Interviewer: What surface of the target does the binder cover?

Designer: Mostly a helical face near the end of the chain, rich in hydrophobic and aromatic side chains, along with neighbouring loop and strand residues. The target is an Activator of Hsp90 ATPase homologue 1/2-like C-terminal domain-containing protein from the Bacteroidota/Chlorobiota group, and the binder is a nanobody. Every structure and binding outcome here is a computer prediction, with no laboratory measurement behind it.

Interviewer: The target sequence is MDSFELTCVFPVSASYLYNAWLDSETHSLFTGGMAAIEPRIDSYFTAWNGYITGKIVELDPPKRILMHWRTTDFPAEAENSLLELTLEEISSGCQLTLRHTEIPKGQGSQYLKGWDLHYFIPMKVYFSTLLN

The starting nanobody is EVQLVESGGGLVQPGGSLRLSCAASGGFSLNALVGWFRQAPGKEREFVAAIWISNRATAYADSVKGRFTISADNSKNTAYLQMNSLKPEDTAVYYCAKIEGSWREDWGQGTLVTVSS

The predicted pose of the binder on its target:
Amino acid sequence: MDSFELTCVFPVSASYLYNAWLDSETHSLFTGGMAAIEPRIDSYFTAWNGYITGKIVELDPPKRILMHWRTTDFPAEAENSLLELTLEEISSGCQLTLRHTEIPKGQGSQYLKGWDLHYFIPMKVYFSTLLN
Amino acid sequence: EVQLVESGGGLVQPGGSLRLSCAASGGFSLNALVGWFRQAPGKEREFVAAIWISNRATAYADSVKGRFTISADNSKNTAYLQMNSLKPEDTAVYYCAKIEGSWREDWGQGTLVTVSS
């Protein structure tokens, strides 16, 4: 099993980012890929036109989202990975800490790079426009 | 199928300027994110700047803020990186990338920028 932790700062409140992640329309806008997600424990979600699927496991608004998470690249018999987002208000905005654990062996580096390229960078650009 | 072609690299003295171009053969969709990345010898590729095509919103790495400017011209299917006040640590191969609608990105072949006296 592979795992890692990433940290990124965004120029919005923790509450805003929390709600944006859990909203289908806003999530679709900040990634450029279609998402279907709602803020309800045990609900299923999709992102990136169905490449990503998962289930909401825990919610602690606006501080924490815990999800079971997988992609179409997971082995068919593999269990879902665990994705934890924690959000902290800081002077420059919101610090997001992303912990991704229980990743199928050998796939950790793929998702490490993918979070930066397909989530953090697009999100940083998108959220910058909202404060103006 | 979209191909990205970077140009504008070269040798420049410290304090100098260069403008890089990234031409997209299929253009950029309105929901595309276009980015510049760079890779110095023996180092990992790092983020430099990005722009959303739809609204021109931008973001920059801290190391280049105030010195580099990203822009795009949809009529020419081209994104640009204006690099001012260049430093030796800016020496790298610069890559253009496009992200739209998938968990995959398209990359150009790169253009070399060397900052040396």
């Amino acid at each position: 099993m592979d795992s890692f932790e990433l940290t990124c700062v965004f120029p919005v409140s923790a509450s805003y980012l929390y709600n944006a992640w859990l909203d289908s329309e806003t999530h679709s806008l900040f990634t450029g890929g279609m998402a279907a997600i709602e803020p309800r424990i045990d609900s299923y979600f999709t992102a990136w036109n169905g490449y990503i699927t998962g289930k909401i496991v825990e919610l602690d608004p606006p501080k924490r989202i815990l999800m079971h998470w997988r992609t179409t690249d997971f082995p068919a018999e593999a269990e879902n990975s665990l994705l934890e987002l924690t959000l902290e208000e800081i002077s420059s905005g919101c610090q997001l800490t992303l912990r991704h654990t229980e990743i199928p062996k050998g796939q950790g580096s793929q998702y490490l790079k993918g979070w930066d390229l397909h989530y953090f960078i697009p999100m940083k650009v998108y959220f910058s426009t909202l404060l103006n | 199928e979209v191909q990205l072609v970077e140009s504008g690299g070269g040798l420049v003295q410290p304090g100098g300027s260069l403008r890089l171009s990234c031409a997209a053969s299929g253009g950029f969709s309105l929901n595309a994110l276009v980015g510049w990345f760079r890779q110095a010898p023996g180092k990992e590729r790092e983020f430099v700047a990005a722009i959303w095509i739809s609204n021109r919103a931008t973001a920059y790495a801290d190391s280049v803020k105030g010195r580099f400017t990203i822009s795009a011209d949809n009529s020419k299917n081209t994104a640009y990186l204006q690099m001012n006040s260049l430093k030796p640590e800016d020496t790298a191969v610069y890559y253009c990338a496009k992200i739209e609608g998938s968990w995959r990105e398209d990359w150009g072949q790169g253009t070399l920028v060397t900052v040396s006296s």

Numbering runs sequentially along each chain, with no antibody scheme, and each trial is compared with the baseline, the best design so far. What happens with L33G?

Designer: The binder's Leu33, in CDR1, rests against the target's Ile121, Pro122 and Val125. Computed binding goes down with glycine, and no reliable pose emerges. Removing the side chain probably leaves that hydrophobic patch uncovered.

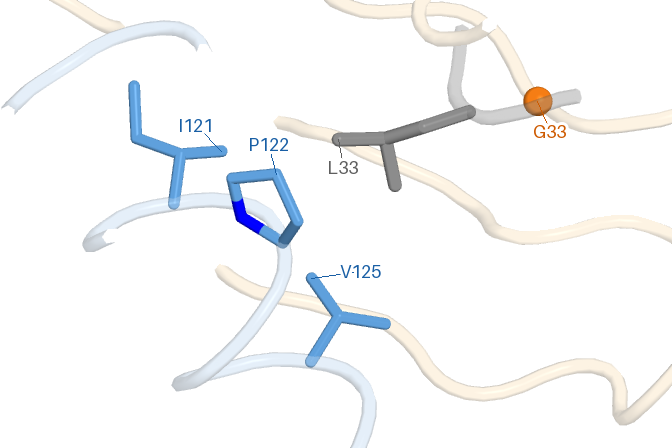
L33G overlaid on the baseline pose, with the old side chain gray, the new residue orange and the target's Ile121, Pro122 and Val125 blue. Only one of the repeated predictions is pictured each time, with dashes for its possible hydrogen bonds; a bond that most other predictions lack is treated as absent in the text.

Interviewer: And A59Q, in CDR2?

Designer: Ala59 sits against the target's Val125. This replacement lowers computed binding and leaves the binder's placement uncertain. A longer, polar side chain may fit poorly where a methyl group meets a hydrophobic neighbour.

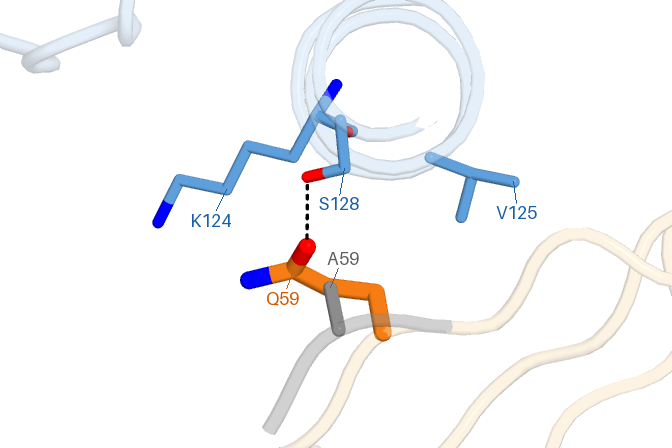
A59Q with the target's Lys124, Val125 and Ser128.

Interviewer: What about N31D?

Designer: Asn31 in CDR1 only grazes the target's Gly32. Computed binding is essentially unchanged. Aspartate grazes the same residue, so this edge position seems to tolerate a negative charge. Asn31 stays.

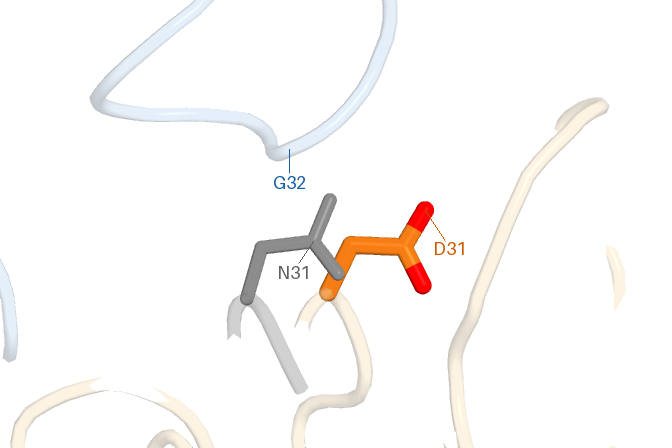
N31D beside the target's Gly32.

Interviewer: How does L33V fare?

Designer: It again replaces the leucine lying on the target's Ile121, Pro122 and Val125. Computed binding drops, with no dependable pose. Valine is hydrophobic but shorter and branched nearer the backbone, so reach and shape probably matter too.

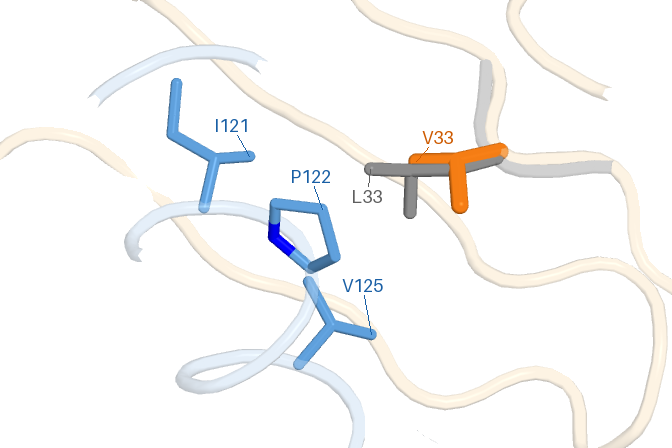
L33V overlaid on the baseline pose, with the target's Ile121, Pro122 and Val125.

Interviewer: What does W103D do?

Designer: Trp103 in CDR3 nestles among the target's Trp48, Tyr51, Ile52, Gly114, Trp115, His118 and Tyr119. With aspartate, computed binding falls, and the complex has no trustworthy arrangement. A small charged group is unlikely to substitute for a broad ring in this largely aromatic pocket.

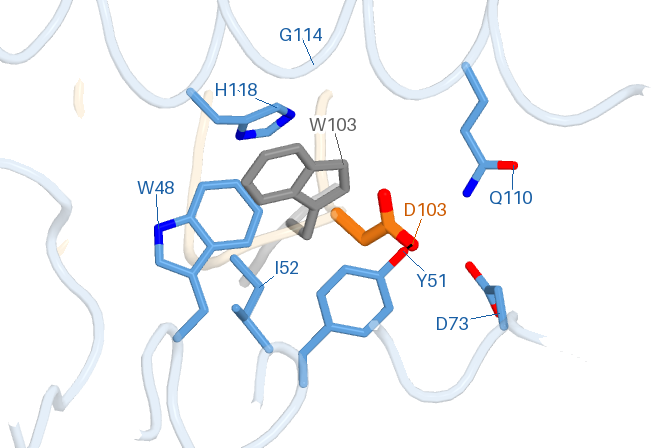
W103D with target residues including Trp48, Tyr51, Ile52, Gly114 and His118.

Interviewer: And A57L?

Designer: Ala57 in CDR2 touches the target's Thr129. Leucine sends computed binding down, and the pose becomes uncertain. There may be too little room for the extra bulk. The starting design remains the baseline.

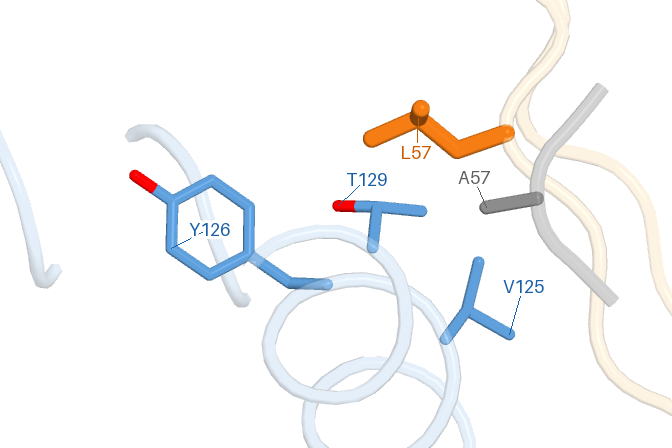
A57L with the target's Val125, Tyr126 and Thr129.

Interviewer: What comes of S102G?

Designer: Ser102 in CDR3 brushes the target's Trp48 and His118. Computed binding goes up, and this becomes the baseline. Gly102 lightly touches Trp48, Asn49 and Tyr51, which hardly explains the gain. Perhaps its flexible backbone helps the neighbouring Trp103 settle.

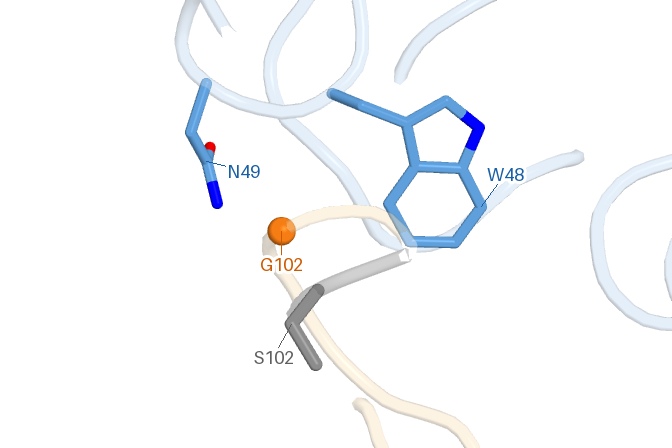
S102G near the target's Trp48 and Asn49.

Interviewer: What about E105R on that baseline?

Designer: Glu105 in CDR3 lies against the target's Leu117 and His118 and hydrogen-bonds to the histidine. Computed binding goes down sharply, and no convincing pose remains. Arginine is longer, oppositely charged and unable to accept a hydrogen bond with its side chain, so it probably cannot reproduce that pairing.

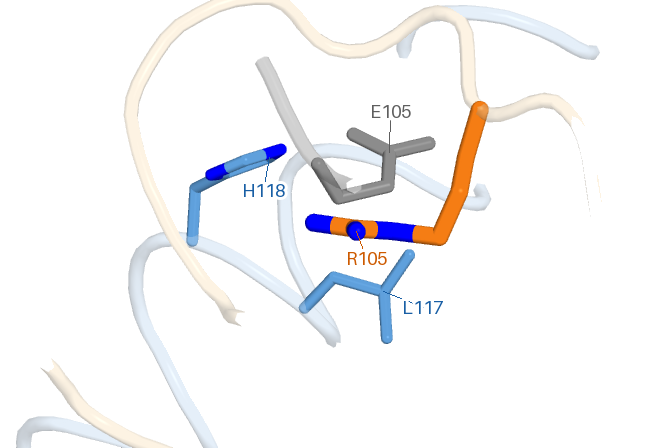
E105R overlaid on the baseline pose, with the target's Leu117 and His118.

Interviewer: And next door, R104N?

Designer: Arg104 makes only glancing contact with the target's His118. Computed binding holds about steady. Asparagine keeps that light touch, suggesting that arginine's length and charge contribute little here. The replacement is not kept.

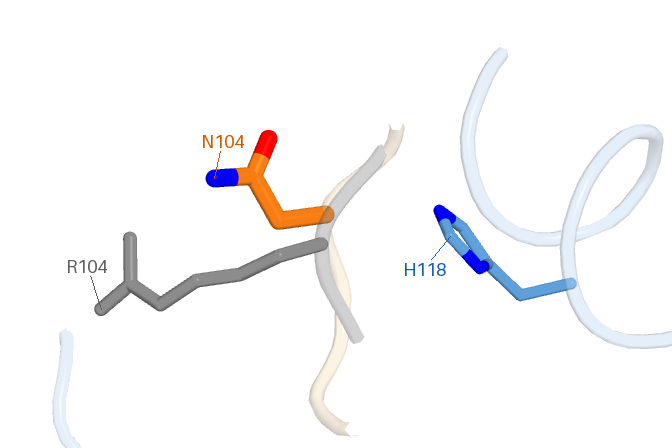
R104N beside the target's His118.

Interviewer: How does S54R turn out?

Designer: Ser54 in CDR2 has no consistent contact with the target. Arginine raises computed binding and joins Gly102 in the baseline. It hydrogen-bonds to the backbone of the target's Leu29, while the binder's Asn31 loses a hydrogen bond the previous baseline makes to the backbone of the target's Gly32. The longer side chain plausibly helps by bridging a gap that serine cannot.

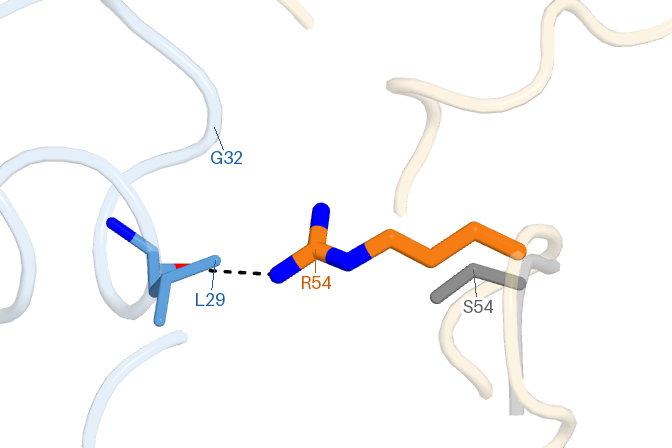
S54R with the target's Leu29 and Gly32.

Interviewer: What happens with L33K?

Designer: Leu33 still covers the target's Ile121, Pro122 and Val125. The result is a steep fall in computed binding, without a reliable pose. Lysine has length, but probably brings a charge onto a nonpolar patch. Taken with glycine and valine, this suggests a need for both leucine's shape and its hydrophobicity.

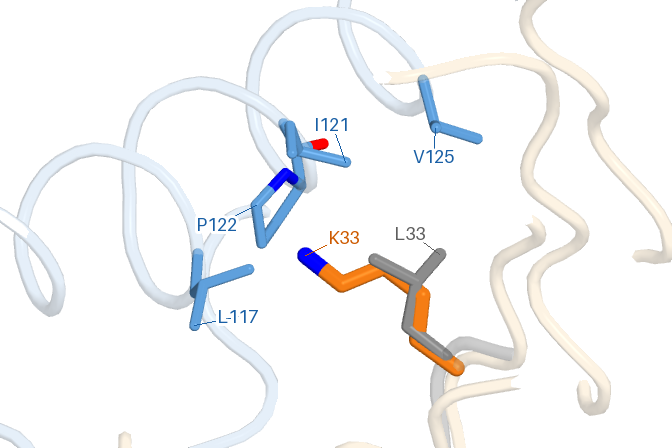
L33K overlaid on the baseline pose, with the target's Leu117, Ile121, Pro122 and Val125.

Interviewer: And I99L?

Designer: Ile99 in CDR3 leans on the target's Leu117 and His118. There is no real change in computed binding. Leucine keeps the Leu117 contact but not the one with His118, so a similarly sized hydrophobic group seems sufficient. Ile99 stays.

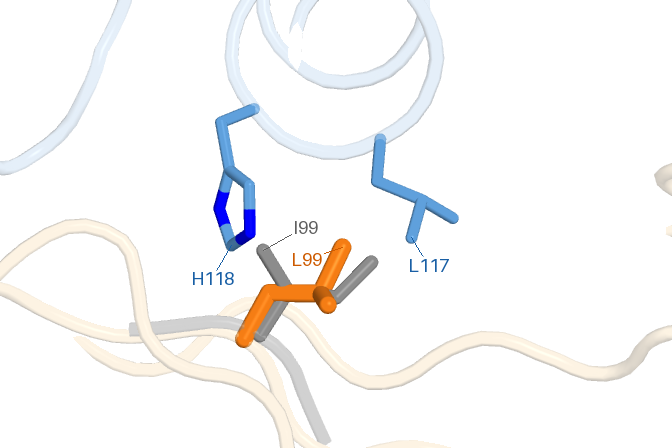
I99L with the target's Leu117 and His118.

Interviewer: What does E105D do?

Designer: In this baseline, Glu105 touches the target's Leu117 and hydrogen-bonds to His118. Computed binding plunges with aspartate, and the binder has no clear placement. The charge is the same, but the side chain is one carbon shorter. Since arginine also fares badly, the site probably wants an acceptor at just glutamate's reach.

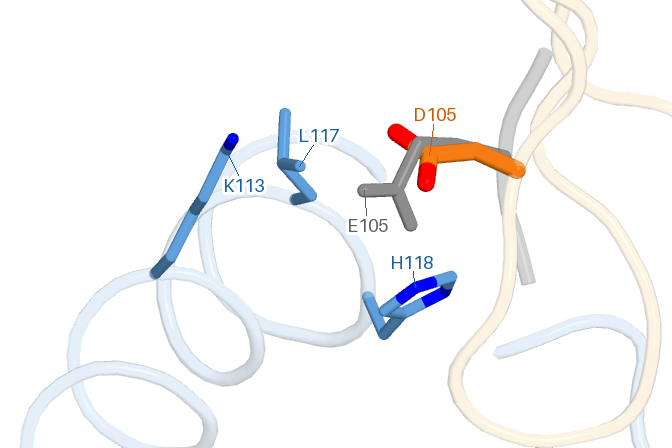
E105D with the target's Lys113, Leu117 and His118.

Interviewer: What about W52R?

Designer: Trp52 in CDR2 lies across the target's Thr31, Gly32, Pro122 and Val125. Computed binding goes up strongly, making this the new baseline. Arg52 hydrogen-bonds to the backbone of the target's Phe30 and Thr31, and the binder's Thr58 gains a backbone hydrogen bond to the target's Ser128. Meanwhile, the binder's Leu33 loses contact with Ile121, Ala57 leaves Thr129, and Arg54 gives up its bond to Leu29. Arginine's several donor groups likely suit exposed backbone carbonyls better than tryptophan's ring does, and the binder appears to shift to accommodate them.

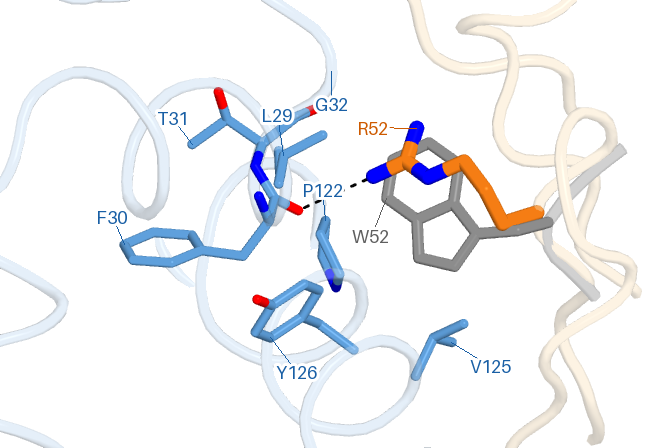
W52R with target residues including Phe30, Thr31, Gly32, Pro122 and Val125.

Interviewer: And R52T from there?

Designer: That replaces the arginine bonded to the backbone of the target's Phe30 and Thr31. Down goes computed binding, by a wide margin. Thr52 merely skims Val125. The binder's Leu33 regains Ile121, but Thr58 loses its bond to Ser128, Trp103 loses contact with the target's Trp69, and Glu105 no longer presses against His118. Polarity alone seems insufficient, as threonine is probably too short to reach that backbone. Arg52 stays.

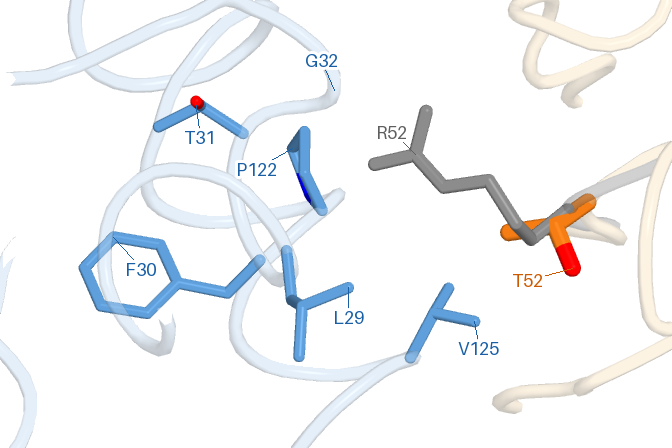
R52T with target residues including Phe30, Thr31 and Val125.

Interviewer: Which design is best overall?

Designer: The one carrying W52R+S54R+S102G, with computed binding far above the start and a confidently predicted interface. Its sequence is EVQLVESGGGLVQPGGSLRLSCAASGGFSLNALVGWFRQAPGKEREFVAAIRIRNRATAYADSVKGRFTISADNSKNTAYLQMNSLKPEDTAVYYCAKIEGGWREDWGQGTLVTVSS

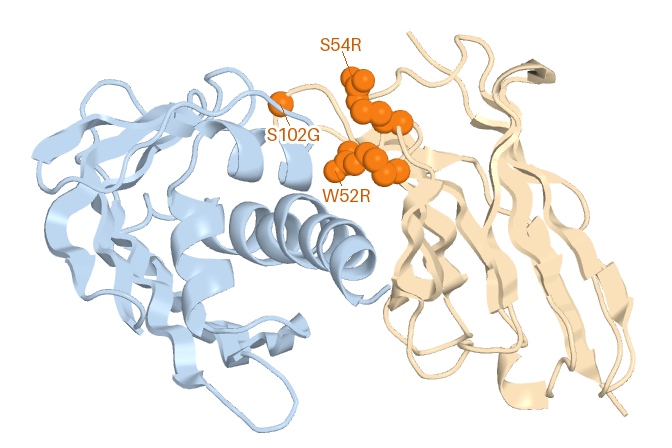
The whole final complex, with the target pale blue, the binder pale orange and the side chains that differ from the start as orange spheres.

Interviewer: So what does this target want from a binder?

Designer: The predictions favor hydrophobic cover along the helix, together with well-placed hydrogen bonds. The binder's Trp103 fills the aromatic pocket, Leu33 covers the target's Pro122 and Val125, and isoleucine or leucine at binder position 99 meets Leu117. The framework's Phe37, Phe47 and Trp107 also cover Leu117 and Ile121, though no trial tests them.

For polar contacts, the predictions favor glutamate at binder position 105, reaching the target's His118, and arginine at 52, reaching the backbone of Phe30 and Thr31. They also favor glycine at 102 and arginine at 54, although Arg54's contribution alongside Arg52 is untested. Positions 31 and 104 tolerate the replacements tried.

They argue against enlarging the alanines at 57 and 59, shrinking or charging Leu33, putting a small acid in place of Trp103, shortening Arg52, or changing the reach of Glu105, even with its charge preserved.